# A minibinder for a helical patch on isopentenyl-diphosphate delta-isomerase

The surface covered by this binder lay on helices of a bacterial isopentenyl-diphosphate delta-isomerase. It was strongly acidic, with aspartates and glutamates accompanied by one arginine and a few nonpolar side chains.

Target sequence: MTESVILVDGQDNMTGTMEKMEAHRLGVLHRAFSVFIFNKKGQLLLQQRAFDKYHSGGKWTNTCCSHPNPGEETLEAAHRRLNEEMGMECTLRYAFNFIYRAGFEDGLSEHEFDHVFWGISADNPVPEPKEVAAFKFMSMDDLAADIESNPARYTEWLKICFDRVIEVHEQLF

Starting sequence of the 82-residue binder: NIPPEEFIRDRIDPSDEEEKKMAARFTARVPVKTRIFARHAAEANGGDTELTPQQQAELQALVAAIEAEFLAELAEYRREQQ

Computed backbone of the complex, before any changes:
């Protein structure tokens, strides 16, 4: 089963499609999304990536992140993957976007136009164990402290966008 | 001027786990708020990251407010322990 991603320019205009692993080998800019679900207390739902993920296995990250399939709207993909990875359904709101690049071992790299969504839910996740090793809820203050003290525990994209997520969270809680 | 991390650390009882957690939260809040402030300041300065004297004073006031909030929370926690 071959997954493809949507290639984009710096303004998020589609320029083509490419097989996911090839896009990461070549480091080409492609569309992605990140989901941040808060509970009613304002704590963030984090996932620990399965240890055998192609990169960043075992690291902690935001609720869900992935790629739209060719022809799929980004919000639609965010709802689909939230359900597939975390067993959750939640109204999602658009927050912001950012472009980042990060290098990984074995010549893989990530270059993404990342669309960030948030939601609030009272539900607990039912994670897909093939993709998610664990989950937890953390206050944003506790998360900030742990990122500062133990940055290697967390994915690069979470650390890159964290301050902007703090700004979003402050407007909600 | 005492760095905010030292200010906070010097005032807690290191044998009290709740005071240590409180110190960690407030210590981490300072660099987060500082980075957010600096990004907005750079936007206001047309991309220039050098803070104006007014912006430097505003940042100092922001840090002082975080330290004051820490002291208030610490005092309330200690009051609840009596």
């Amino acid at each position: 089963m071959t997954e493809s991603v949507i290639l984009v320019d710096g303004q998020d205009n589609m320029t083509g499609t490419m097989e996911k692993m090839e896009a990461h080998r070549l480091g080409v800019l492609h569309r992605a999304f990140s989901v941040f679900i808060f509970n009613k207390k304002g704590q963030l739902l984090l996932q620990q990536r399965a240890f055998d993920k192609y990169h960043s296995g075992g690291k902690w990250t935001n609720t869900c992140c992935s790629h739209p399939n060719p022809g799929e709207e980004t919000l639609e993909a965010a709802h689909r993957r939230l359900n597939e990875e975390m067993g959750m359904e939640c109204t999602l709101r658009y927050a912001f976007n950012f472009i980042y690049r990060a290098g990984f071992e074995d010549g893989l790299s990530e270059h993404e136009f990342d669309h960030v969504f948030w939601g609030i839910s009272a539900d607990n996740p039912v994670p897909e164990p093939k993709e998610v090793a664990a989950f937890k809820f953390m206050s944003m203050d506790d998360l900030a402290a742990d990122i500062e003290s133990n940055p290697a525990r967390y994915t690069e994209w979470l650390k890159i966008c964290f301050d902007r997520v703090i700004e979003v969270h402050e407007q909600l809680f | 001027n005492i760095p905010p991390e030292e200010f906070i650390r010097d005032r807690i009882d290191p044998s009290d786990e709740e005071e240590k957690k409180m110190a960690a939260r407030f210590t981490a809040r300072v660099p987060v708020k500082t980075r957010i402030f600096a990004r907005h300041a750079a936007e206001a300065n047309g991309g220039d990251t050098e803070l104006t004297p007014q912006q430097q004073a505003e940042l100092q006031a922001l840090v002082a407010a975080i330290e004051a909030e820490f002291l208030a929370e610490l005092a309330e926690y200690r009051r609840e322990q009596q």

All structures and changes in binding described here came from computation, not experiment. Each variant was made from the parent sequence, meaning the best design so far, and compared with it. Residues numbered above 140 belong to the target, and all others named belong to the binder, which initially made its contacts through its second helix.

## The middle of helix 2

The first variant had asparagine in place of Asp13, a loop residue without a lasting target contact, and glutamine in place of Lys33, which formed a salt bridge with the target's Glu170. It was predicted to bind more tightly and became the parent sequence. Gln33 hydrogen-bonded to Glu170, while Asn13 stayed off the interface. A neutral donor apparently suited this carboxylate, although either substitution could have supplied the gain.

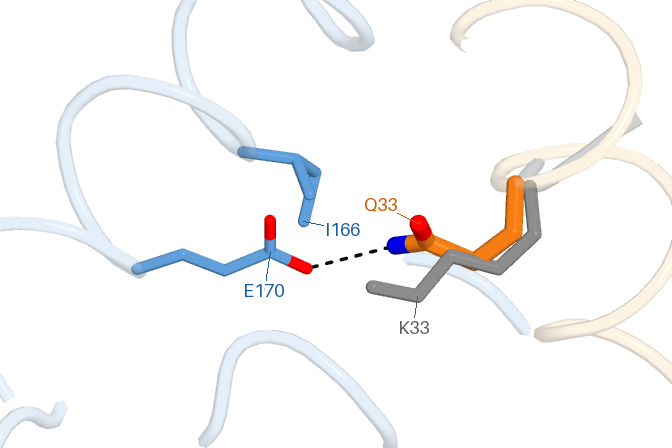
Glutamine in place of Lys33 near target Ile166 and Glu170, with the old side chain gray, the new one orange and target residues blue. Only one of the repeated predictions is pictured each time, with dashes for its possible hydrogen bonds; the discussion ignores those that don't recur across predictions.

Next came leucine in place of Val32, which rested against the target's Ile166, and arginine in place of Gln33, the partner of Glu170. This pair was expected to reduce affinity and was not kept. Leu32 reached Phe162 and Asp163 as well as Ile166, and Arg33 restored the salt bridge. Elsewhere, Ala28 met Glu148 and Arg39 pressed against Arg164, while Arg25 lost its packing with Asp142. The added contacts may have come at the cost of a less favorable seating of the helix.

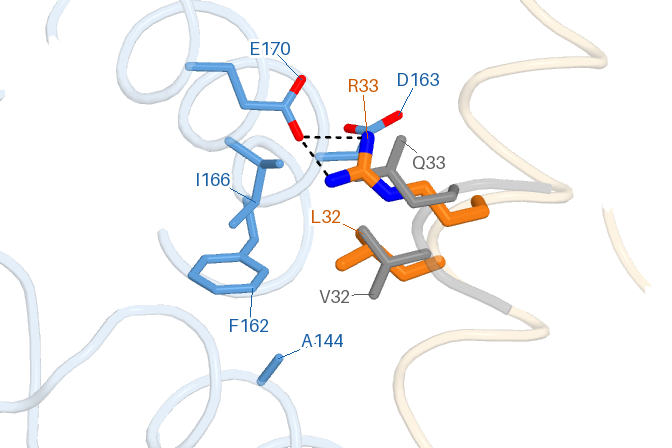
Leucine in place of Val32 and arginine in place of Gln33, with target Phe162, Asp163, Ile166 and Glu170.

## The region facing Glu167

Another variant carried leucine in place of His40, which lay against the target's Glu167 and hydrogen-bonded to it, and valine in place of Glu50, a loop residue outside the interface. It was predicted to bind much more weakly and was discarded. The binder could not be placed reliably on the target. Leucine's side chain cannot form a hydrogen bond, so losing the link to Glu167 was a plausible cause.

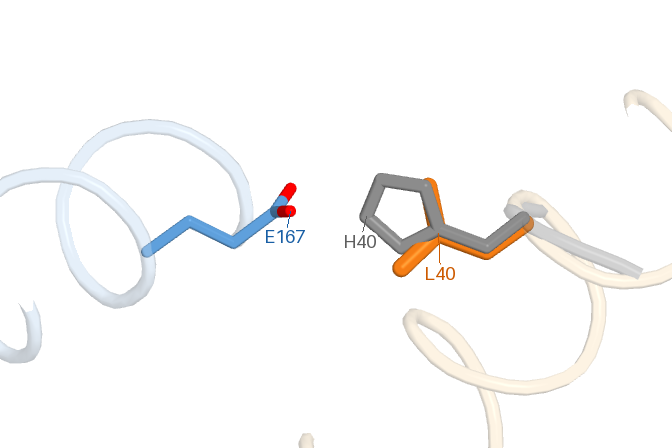
Leucine in place of His40, overlaid on the parent's pose beside target Glu167.

Glutamine in place of Arg39 was then combined with lysine in place of His40. Both original residues engaged Glu167, Arg39 through a salt bridge despite the nearby positive charge of the target's Arg164. A large reduction in affinity was expected, and the parent sequence stood. No dependable model of the complex emerged. Moving the positive charge along by one residue seemingly could not replace the paired interactions with Glu167.

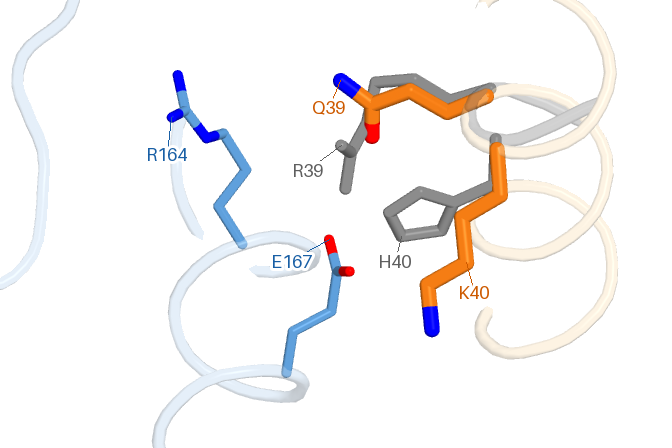
Glutamine in place of Arg39 and lysine in place of His40, overlaid on the parent's pose with target Arg164 and Glu167.

## The early turns of helix 2

The next substitutions were tyrosine in place of Phe26 and isoleucine in place of Thr27, at positions with no persistent target contact. The variant was predicted to bind more tightly, and both were carried forward. Neither new side chain engaged the target, and Arg25 lost its packing against Asp142, so the contacts did not explain the gain.

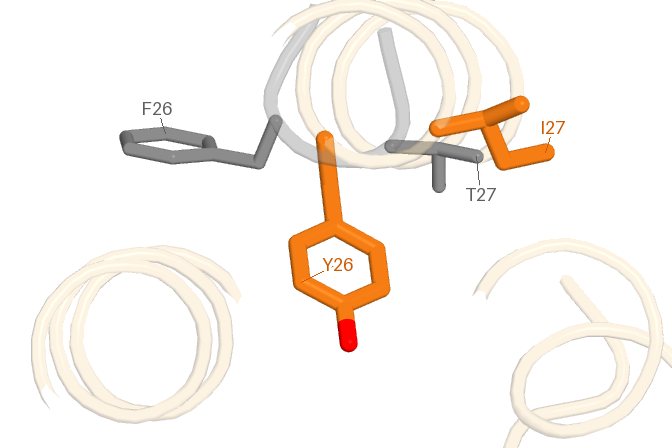
Tyrosine in place of Phe26 and isoleucine in place of Thr27, with no target residue near enough to show.

In this parent sequence, Arg25 lay against the target's Asp141 and formed a salt bridge with Asp142. Histidine in place of Arg25 was paired with asparagine in place of Gln33, the hydrogen-bond donor to Glu170. Together they were expected to reduce affinity sharply and were dropped. The binding orientation became uncertain. Both replacements were shorter and may have failed to reach their acidic partners.

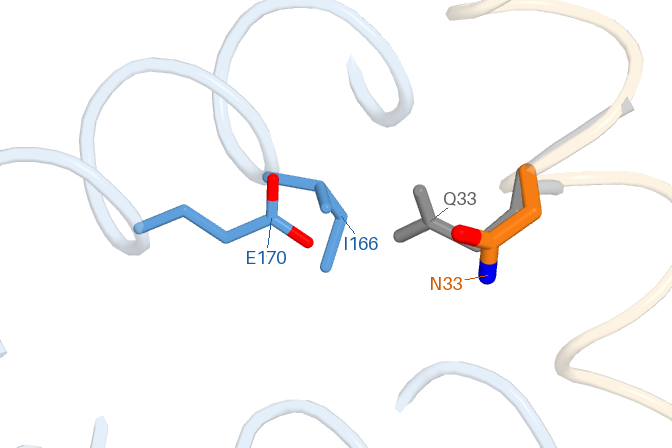
Asparagine in place of Gln33, superimposed on the parent's pose with target Ile166 and Glu170.

Lysine in place of Arg25 and valine in place of Arg39 altered the residues bridging to the target's Asp142 and Glu167. Much weaker binding was predicted, so both arginines stayed. There was no trustworthy pose to inspect. Valine could not pair with Glu167, a likely cost, but lysine may also have contributed, since it retained the charge without arginine's broad hydrogen-bonding group.

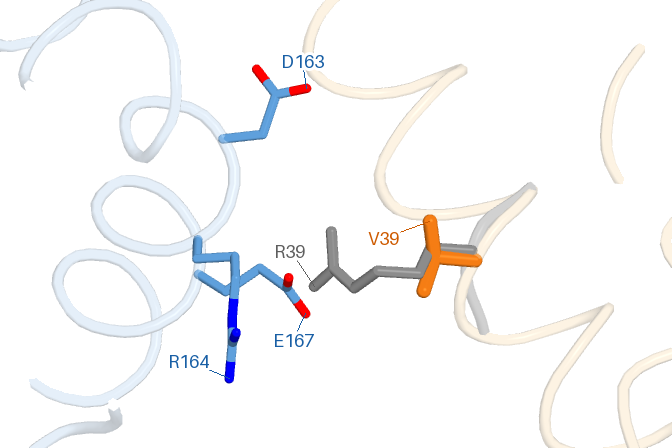
Valine in place of Arg39, superimposed on the parent's pose with target Asp163, Arg164 and Glu167.

## The nonpolar center and its acidic rim

The following variant had asparagine in place of Val32, which touched the target's Ile166, and phenylalanine in place of Arg35, which lay against Asp163 in a salt bridge. It was predicted to bind far more weakly and was set aside. Its position on the target was unresolved. Either mismatch could have been responsible: a polar amide facing a hydrocarbon side chain, or an aromatic ring facing a carboxylate.

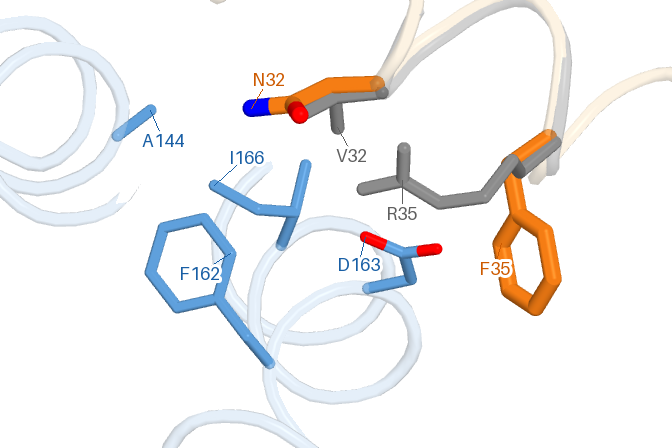
Asparagine in place of Val32 and phenylalanine in place of Arg35, overlaid on the parent's pose with target Phe162, Asp163 and Ile166.

Leucine in place of Glu67, a helix 3 residue outside the interface, was tried with leucine in place of His40, the hydrogen-bond partner of Glu167. The pair was expected to reduce affinity greatly and was not adopted. Leu40 only grazed Glu167, and Leu67 found no partner. Every replacement of His40 had now accompanied a large predicted loss, suggesting that its polar ring mattered, though it was never changed alone.

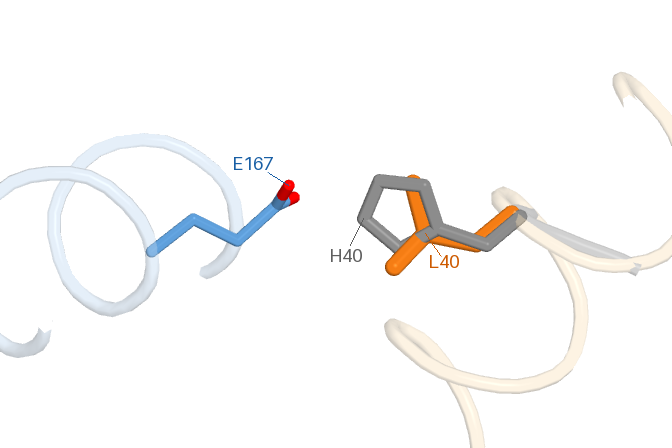
Leucine in place of His40, beside target Glu167.

Then came lysine in place of Pro31, which had no regular target contact, and isoleucine in place of Val32, the neighbor of Ile166. These substitutions were expected to enhance affinity and entered the parent sequence. Lys31 lay along the target's Glu148 and formed a salt bridge with it, while Ile32 touched Ala144, Phe162 and Ile166. Arg35 lost its packing against Asp163 but kept the salt bridge. Isoleucine probably filled the nonpolar patch better while preserving valine's branching near the backbone, and removing proline may have steadied the helix. The contributions could not be separated.

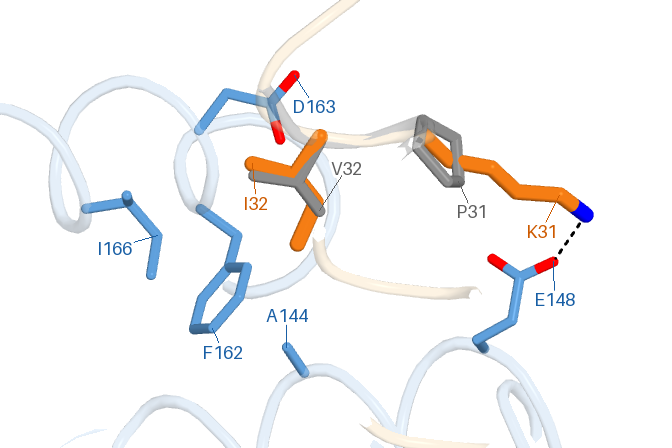
Lysine in place of Pro31 and isoleucine in place of Val32, with target Ala144, Glu148, Phe162 and Ile166.

Methionine was next put in place of both Lys31 and Gln33, the partners of the target's Glu148 and Glu170. The result was predicted to bind much more weakly and was rejected. Met31 still touched Glu148 but offered no charge, and Met33 merely brushed Ile166. The two glutamates appeared to need polar partners, which side-chain length alone could not provide.

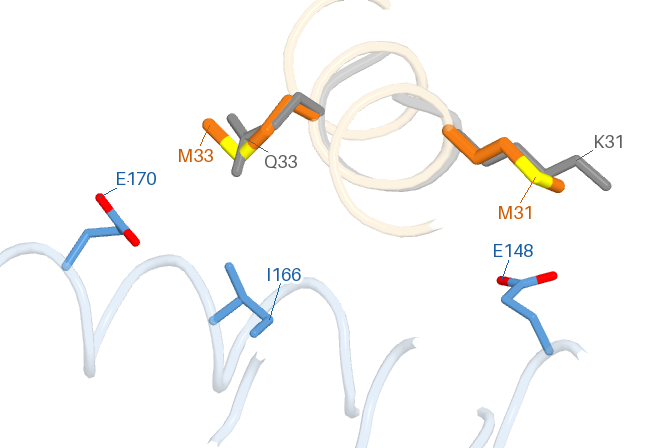
Methionine in place of Lys31 and Gln33, with target Glu148, Ile166 and Glu170.

## The periphery

Glutamate in place of Pro3, in a loop, and methionine in place of Ala64, in helix 3, changed residues lacking stable target contacts. Predicted affinity was essentially unchanged, and the parent sequence was retained. Neither new residue engaged the target, consistent with the neutral outcome.

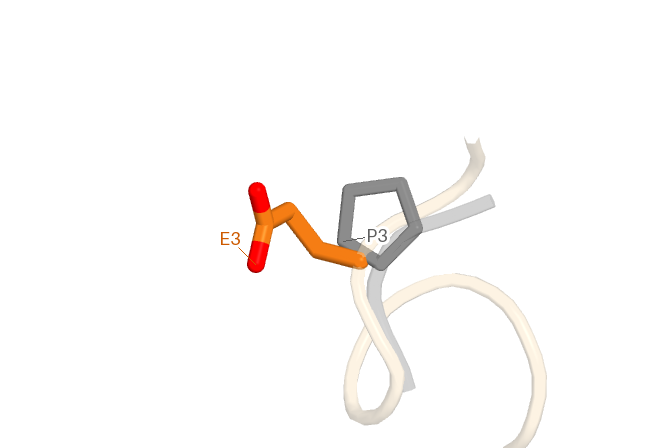
Glutamate in place of Pro3, with no target residue near enough to show.

## The face against Ala144 and Ile166

One variant combined tyrosine in place of Ile32, which contacted the target's Ala144, Phe162 and Ile166, with asparagine in place of Arg35, the partner of Asp163. A steep fall in affinity was expected, and neither substitution was kept. The binder shifted, Tyr32 held Ala144 and Ile166 but lost Phe162, and Asn35 made no lasting contact. The ring may have been too bulky, and the neutral amide too short to replace the salt bridge.

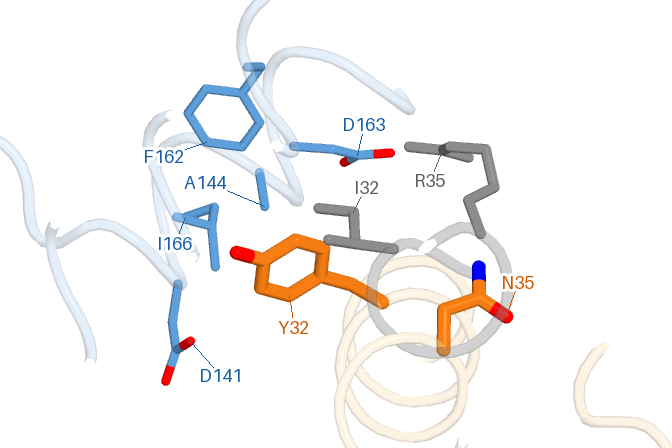
Tyrosine in place of Ile32 and asparagine in place of Arg35, with target Ala144, Phe162, Asp163 and Ile166.

Methionine in place of Ala28, which sat against the target's Ala144 and Ala145, was joined by leucine in place of Ile32 on the nonpolar patch. This variant was predicted to bind far more weakly, leaving the parent sequence unchanged. Met28 contacted Ala144, Ile147 and Glu148, while Leu32 touched Phe162 and Asp163 but left Ala144 and Ile166. Arg9 gained a salt bridge to Glu148, and Ala24 and Arg25 met Ala145. However, Arg25 lost its bridge to Asp142, and Lys31 its packing against Glu148. Added bulk and altered branching probably displaced more useful interactions than they created.

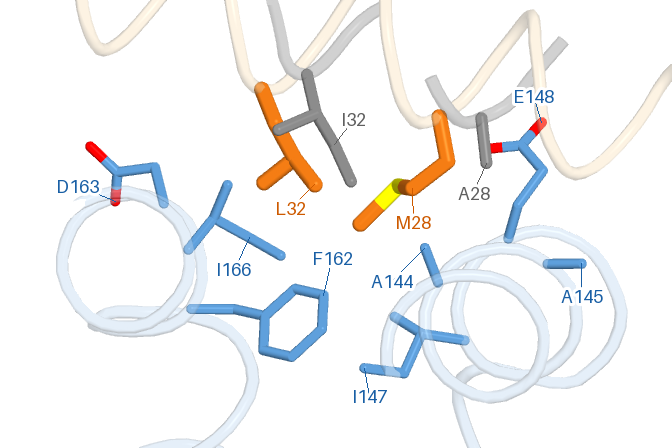
Methionine in place of Ala28 and leucine in place of Ile32, with target Ala144, Ala145, Glu148, Phe162 and Ile166.

Histidine was introduced in place of both Arg25, which engaged the target's Asp141 and Asp142, and Ile36, which nestled among Asp163, Ile166 and Glu167. The substitutions were expected to reduce affinity severely and were discarded. No binding geometry could be assigned with confidence. A polar, mostly uncharged ring presumably reproduced neither arginine's salt bridge nor isoleucine's nonpolar fit.

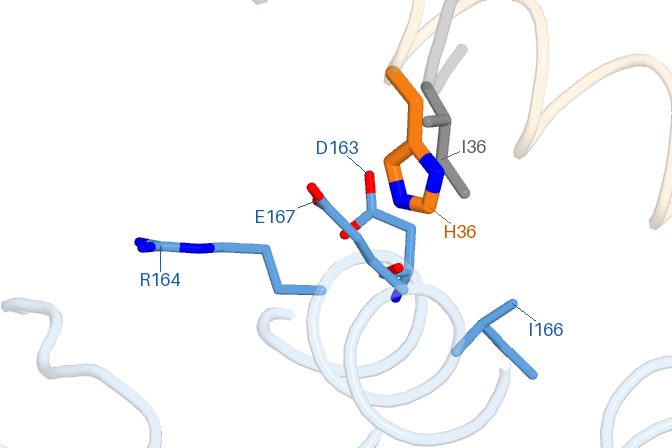
Histidine in place of Ile36, overlaid on the parent's pose with target Asp163, Arg164, Ile166 and Glu167.

## The whole interface

The best design had this sequence: NIPPEEFIRDRINPSDEEEKKMAARYIARVKIQTRIFARHAAEANGGDTELTPQQQAELQALVAAIEAEFLAELAEYRREQQ

It carried Asn13, Tyr26, Ile27, Lys31, Ile32 and Gln33. It was predicted to bind much more tightly than the starting design, through a confidently modelled interface.

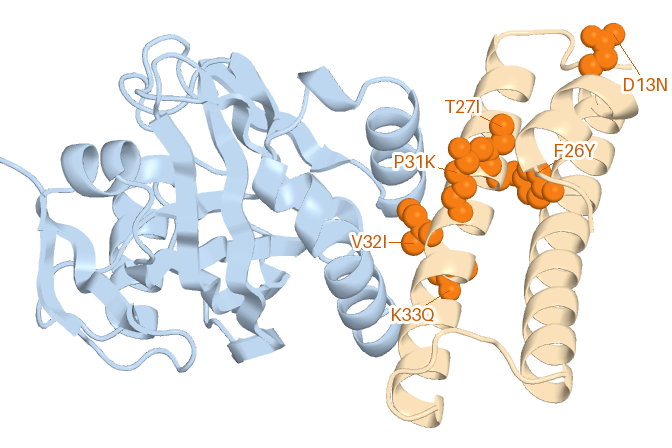
The final complex, with the target pale blue, the binder pale orange and side chains that differ from the start as orange spheres.

The predictions favored a helix with a compact nonpolar center: small Ala28 against the target's Ala144 and Ala145, and isoleucines at positions 32 and 36 against Ile166. Around it, they favored positive side chains for the target's acids, pairing Arg25 with Asp142, Lys31 with Glu148, Arg35 with Asp163 and Arg39 with Glu167. Hydrogen bonds from Gln33 to Glu170 and from His40 to Glu167 completed the rim.

Because substitutions came in pairs, these individual preferences remained inferences. Within that limit, the predictions argued against extra bulk at position 28, against leucine, tyrosine or asparagine at 32, against histidine at 36, and against shortening the rim's polar side chains or making them nonpolar.